Designing a minibinder against a dioxygenase beta subunit

The target is the beta subunit of an aromatic-ring-hydroxylating dioxygenase from Pseudomonadota. The site is mostly loops, with contributions from strand and helix, and it mixes nonpolar side chains with polar groups and exposed backbone.

Target sequence: MTAMIRTAETDIALRGRVRDLYDAYYDTLDDVRLTDWPDFFMADCLYRVIPRENFERGYTLSTMQAESRGMLQDRVTGLTTTQMYAPRYYRRFPGPLRISAGPEGIRTRHNLLIVQTLIDRQSEIVLSAVCHDRIVEEDGRLYFAERIVVIDSEMIPNSLIYPA

Starting binder, 78 residues: SLTLKEARAKLLKEAPEVVRSPDFQKLYDTLMTNPQFYAVLVNFANALSRILRQNAGDKAKIAEDAFRAVRLYGKQVQ

Computed backbone of the complex, before any changes:
Amino acid sequence: MTAMIRTAETDIALRGRVRDLYDAYYDTLDDVRLTDWPDFFMADCLYRVIPRENFERGYTLSTMQAESRGMLQDRVTGLTTTQMYAPRYYRRFPGPLRISAGPEGIRTRHNLLIVQTLIDRQSEIVLSAVCHDRIVEEDGRLYFAERIVVIDSEMIPNSLIYPA
Amino acid sequence: SLTLKEARAKLLKEAPEVVRSPDFQKLYDTLMTNPQFYAVLVNFANALSRILRQNAGDKAKIAEDAFRAVRLYGKQVQ
């Protein structure tokens, strides 16, 4: 079997590895292990949180964008050294995962809901989105080369304090 | 990547109508005086920096995109 031909067992194994990546990614963010977050990305990557209208029209204006692991690391440094926000929990609820492998890597799509809860406050939705991701393998490990979070509403309080 | 103050200074040269608009002035003052909006400040500054870089020499495009950024981030400081 060549790299261009995949069996049902290979497809099952690939889906398992991709699901493990997302489980680890969302656990890391939900546990606020922010210093681990950039390690999920290639050194050269694109991370974008972009309004649906801009995404559909091809406009590049994003709510949040990073163009390298280094820029993600800079974002984390800003968040961990600046204590300007009341403590809160984020909880990420990914939907069913669509996976397509191709010559540029593994492309995925899933819905994402993020719920925020402040102490003694009702849980509230802060993000409703569709994620369009591209995942590549380097040295036997999967990494995000692209993560494009297309948000349904531009009205995200405080510009989504913690990463999606 | 420009700080918000640096981005405003460049924008004042390239598209002064944006900087002088009431919506820009309100957003800028809100971000510079309310630390609770730090993430918005950083994201807005980064967006303006990209707009200025990507559209260098096209003042009309800079203004158009900057007005859209003011509207986008203005919705996030409710």

The binder meets the site with helices 4 and 5 and the loop before helix 4. Each design is made from the best so far, the reference, and compared with it. All structures here are predictions, and every outcome is calculated from the modelled interface rather than measured.

The first design changes F to Y at position 37 and R to M at position 68, and computed binding holds about level. Either ring rests against target N158. The methionine gives up arginine's hydrogen bond to target Y59 and only grazes Y59 and L61, while binder Q76 loses its bond to the backbone of target E154. Neither edit is kept.

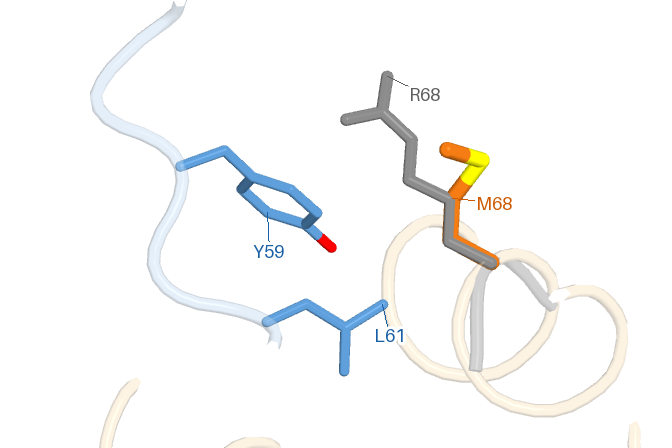
R to M at position 68 beside target Y59 and L61, with the old side chain gray, the new one orange and target residues blue. In every panel, a dashed line is a polar contact in that particular model; the text follows the consensus of the predictions, so the two can differ.

With Q to E at position 36 and A to F at position 39, computed binding goes up. In the binder's loop, E36 gains a backbone hydrogen bond to target N158. On helix 4, the alanine touches target I161 and makes a backbone hydrogen bond to Y85, whereas the phenylalanine lies against target R75, G78, L79 and Y85. The ring plausibly fills space that a methyl leaves open, though this design alone cannot separate the edits. Both enter the reference.

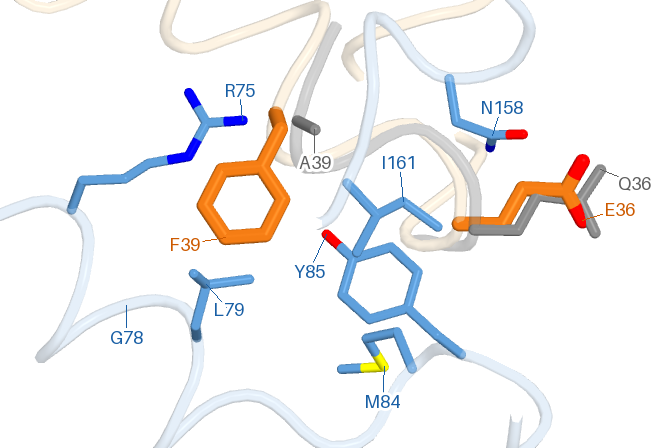
A to F at position 39 and Q to E at position 36, with target R75, G78, L79, M84, Y85, N158 and I161.

Changing R to I at position 68 makes the design far less likely to bind, by the model. This helix 5 residue shifts its contact from target Y59 to L61, and binder Q76 loses hydrogen bonds to target T63 and the E154 backbone. Since methionine is tolerated in the first design, isoleucine's branched shape may matter more than the missing charge. Arginine stays.

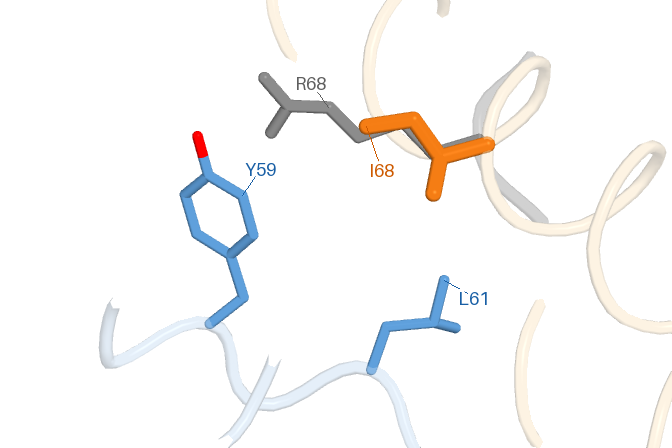
R to I at position 68, with target Y59 and L61.

The next design pairs P to D at position 35 with L to P at position 72, and computed binding falls sharply. In the reference, binder P35 sits against target M84, and binder L72 against target P51, L61 and E154. The variant cannot be placed reliably, so there are no new contacts to read. Proline could well disrupt helix 5, but the aspartate may also contribute. Both are dropped.

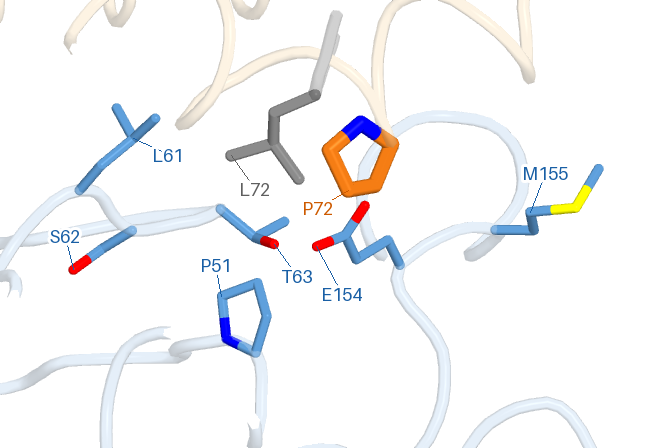
L to P at position 72, overlaid on the reference pose, with target P51, L61, S62, T63, E154 and M155.

With A to V at position 47, computed binding goes down. On helix 4, the alanine just brushes target L61, and valine manages only glancing contact with L61 and S62. Meanwhile binder A69 comes off target L61, and binder Q76 loses its bond to the target E154 backbone. The extra bulk may nudge helix 5 out of place. The reference stands.

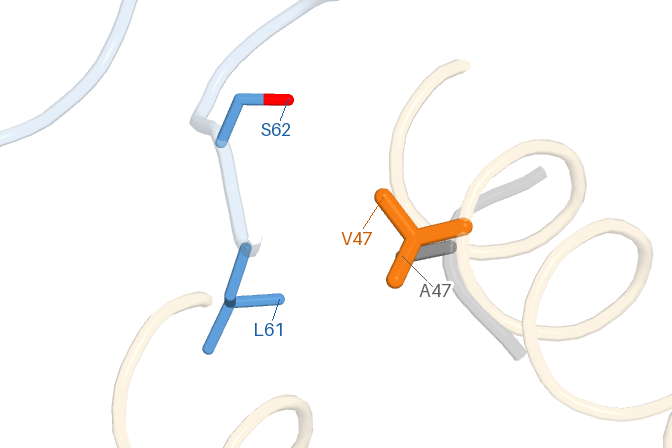
A to V at position 47, with target L61 and S62.

Combining P to M at position 35 with L to K at position 72 leaves the design much less likely to bind, by the model. Again, no trustworthy arrangement of the complex emerges. Lysine would bring a charge against nonpolar target P51 and L61, a cost that nearby E154 may not repay, but the loop edit prevents a clean assignment. Neither edit carries forward.

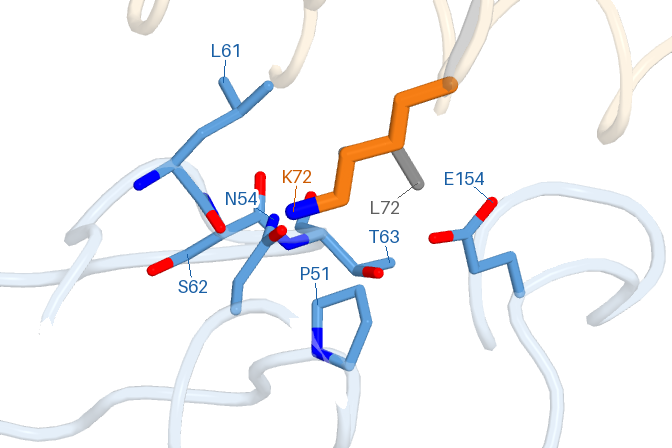
L to K at position 72, overlaid on the reference pose, with target P51, N54, L61, S62, T63 and E154.

F to Y at position 39, together with L to V at position 72, lowers computed binding. The tyrosine occupies much the same place as phenylalanine and adds a hydrogen bond to the backbone of target G78. The shorter valine keeps target E154 but no longer reaches P51 or L61. Contacts also shift elsewhere, with binder N43 leaving target T63 and bonding to the L160 backbone. Lost nonpolar packing is a reasonable explanation, although the new hydroxyl could share the blame. Both edits are set aside.

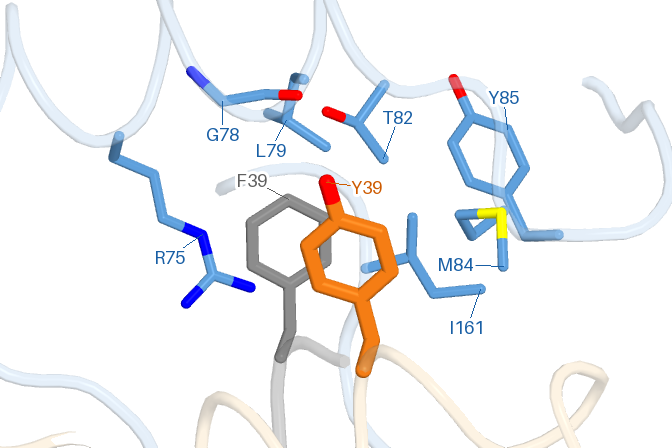
F to Y at position 39, with target R75, G78, L79, T82, M84, Y85 and I161.

After Q to V at position 76, computed binding drops. From helix 5, the glutamine hydrogen-bonds to target T63, S159 and the E154 backbone, and its own backbone pairs with that of target N158. Valine retains only packing against S159, as one might expect of a short side chain with no polar group. Binder F37 and K75 also lose their respective contacts with target N158 and M155. Glutamine is retained.

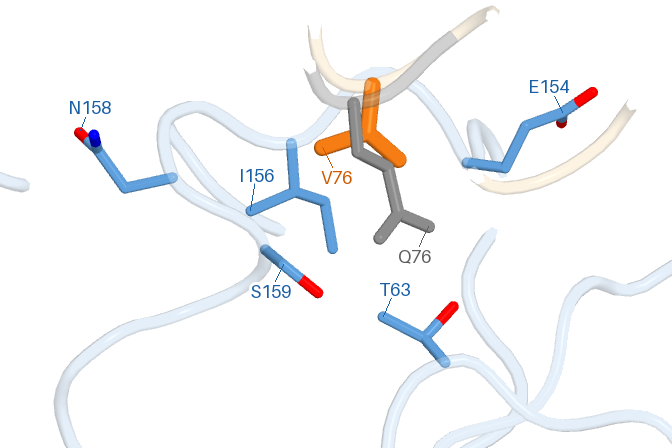
Q to V at position 76, with target T63, E154, I156, N158 and S159.

Changing Q to D at position 54 makes the design more likely to bind, by the model. Neither residue at this helix 4 position makes lasting contact with the target. Binder N43 gains a hydrogen bond to the backbone of target S159, so the effect may be indirect, but the contacts do not really explain it. The aspartate joins the reference.

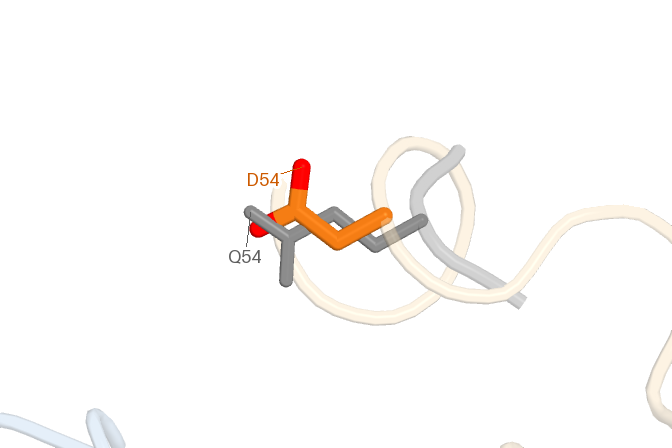
Q to D at position 54, with no target residue near enough to draw.

With Y to F at position 73, computed binding rises. Removing the hydroxyl costs this helix 5 residue its hydrogen bonds to the backbone of target S62 and T63, but the ring stays against T63, and binder Y38 gains contact with target M84. Perhaps those bonds do not repay the cost of stripping water from the hydroxyl. This design becomes the reference.

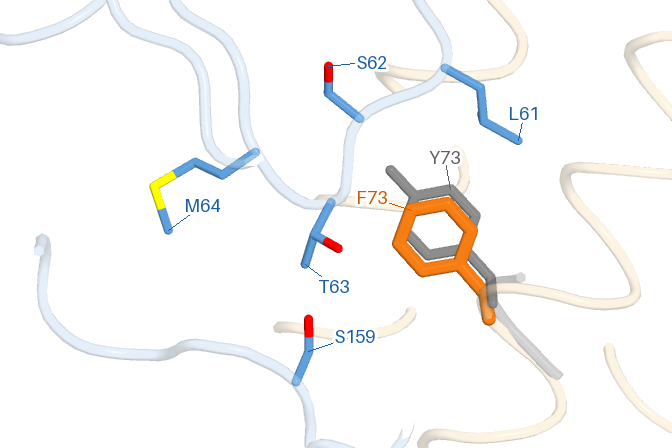
Y to F at position 73, with target L61, S62, T63, M64 and S159.

E to Q at position 36 restores the starting residue, and computed binding is essentially unchanged. Both side chains merely skim target M84 and N158, and a new contact between binder N43 and target M64 brings no evident benefit. This points to binder F39 as the source of the earlier paired gain. The reference keeps its glutamate.

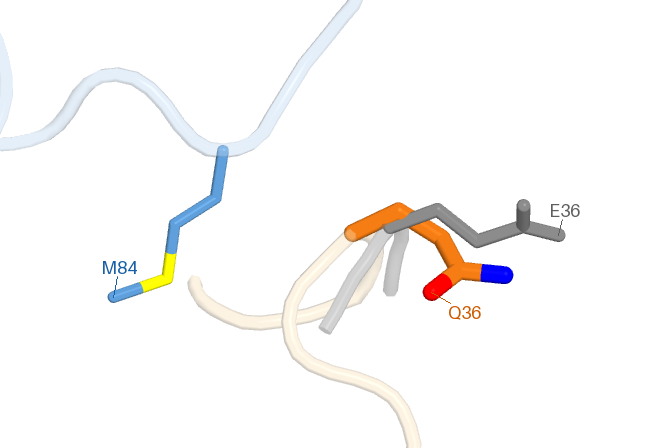
E to Q at position 36, with target M84.

Making E to Q at position 36 alongside V to I at position 77 leaves the design about as likely to bind, by the model. Binder position 36 remains at the fringe of the interface, and neither residue at loop position 77 holds onto the target, which fits the lack of effect. Neither edit is adopted.

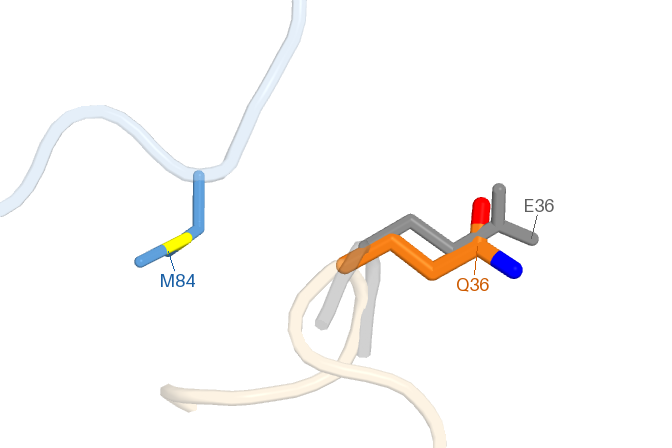
E to Q at position 36 in the paired design, with target M84.

Q to Y at position 76 sends computed binding steeply down. The tyrosine lies against target T63, E154, I156 and S159, and hydrogen-bonds to T63 and the E154 backbone. What it lacks is glutamine's bond to target S159 and the backbone pairing with N158. Valine loses these too, suggesting that a precise polar fit to this loop matters more than added packing. The edit is discarded.

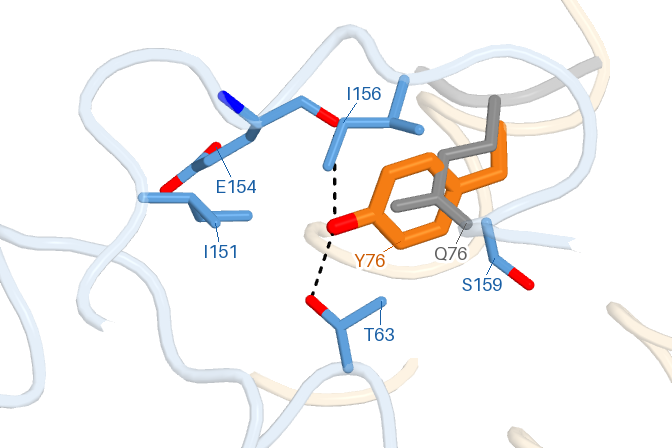
Q to Y at position 76, with target T63, I151, E154, I156 and S159.

With N to Y at position 43, the design is less likely to bind, by the model. On helix 4, the asparagine rests on target T63 and hydrogen-bonds to R75 and S159. Tyrosine keeps the R75 bond and reaches target M64 and the L160 backbone, but leaves T63 and touches S159 without bonding. Binder F39 also loses target R75, and binder Q76 its bond to target E154, so the ring may crowd its neighbours. Asparagine stays.

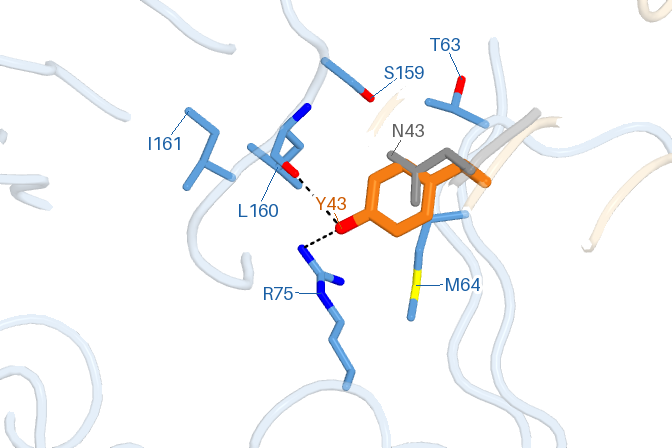
N to Y at position 43, with target T63, M64, R75, S159, L160 and I161.

Pairing P to L at position 35 with N to E at position 43 brings computed binding down. Leucine preserves the contact with target M84. Glutamate forms a salt bridge with target R75 and bonds to the Q65 backbone but, like tyrosine, gives up the T63 contact and S159 bond. Binder Q76 loses its bonds to target E154 and S159, and binder R68 comes near the like-charged target R57. The disturbed polar network may outweigh the gains, though the edits are not separated. The reference is unchanged.

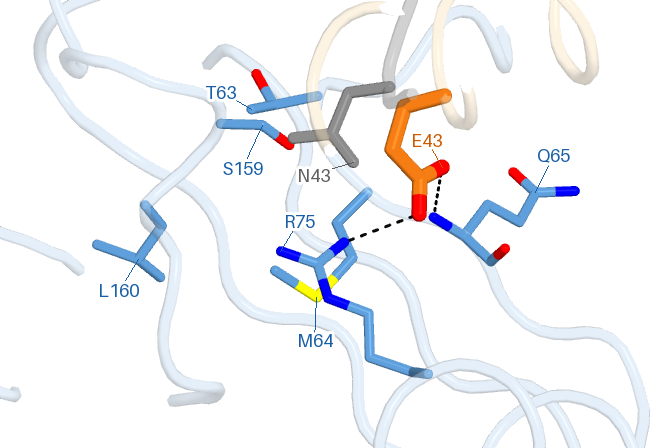
N to E at position 43, with target T63, M64, Q65, R75, S159 and L160.

The best design overall carries Q to E at position 36, A to F at position 39, Q to D at position 54 and Y to F at position 73. Its computed binding is far above that of the start, and its interface is predicted with confidence.

Final sequence: SLTLKEARAKLLKEAPEVVRSPDFQKLYDTLMTNPEFYFVLVNFANALSRILRDNAGDKAKIAEDAFRAVRLFGKQVQ

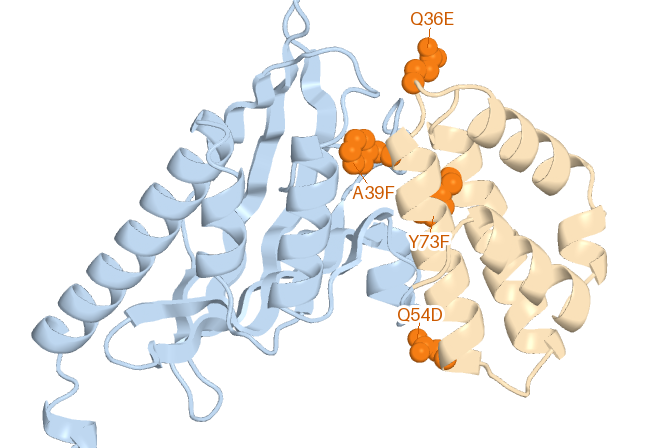
The whole final complex, with the target pale blue, the binder pale orange and side chains that differ from the start as orange spheres.

Against this target, the predictions favor nonpolar packing around well-fitted amides. The binder does best with phenylalanine at position 39, against target R75, L79, Y85 and I161, and phenylalanine over tyrosine at position 73, against target T63. Leucine at position 72 appears to suit target P51 and L61, though it is only ever edited in pairs. Asparagine at position 43 bridges target R75 and S159, while glutamine at position 76 holds the target loop at E154, N158 and S159. Aspartate at position 54 helps for unclear reasons, and positions 36 and 77 tolerate conservative edits. The predictions argue against isoleucine at position 68, valine at position 47, and trading the amides at positions 43 and 76 for side chains that lose their hydrogen bonds to target S159.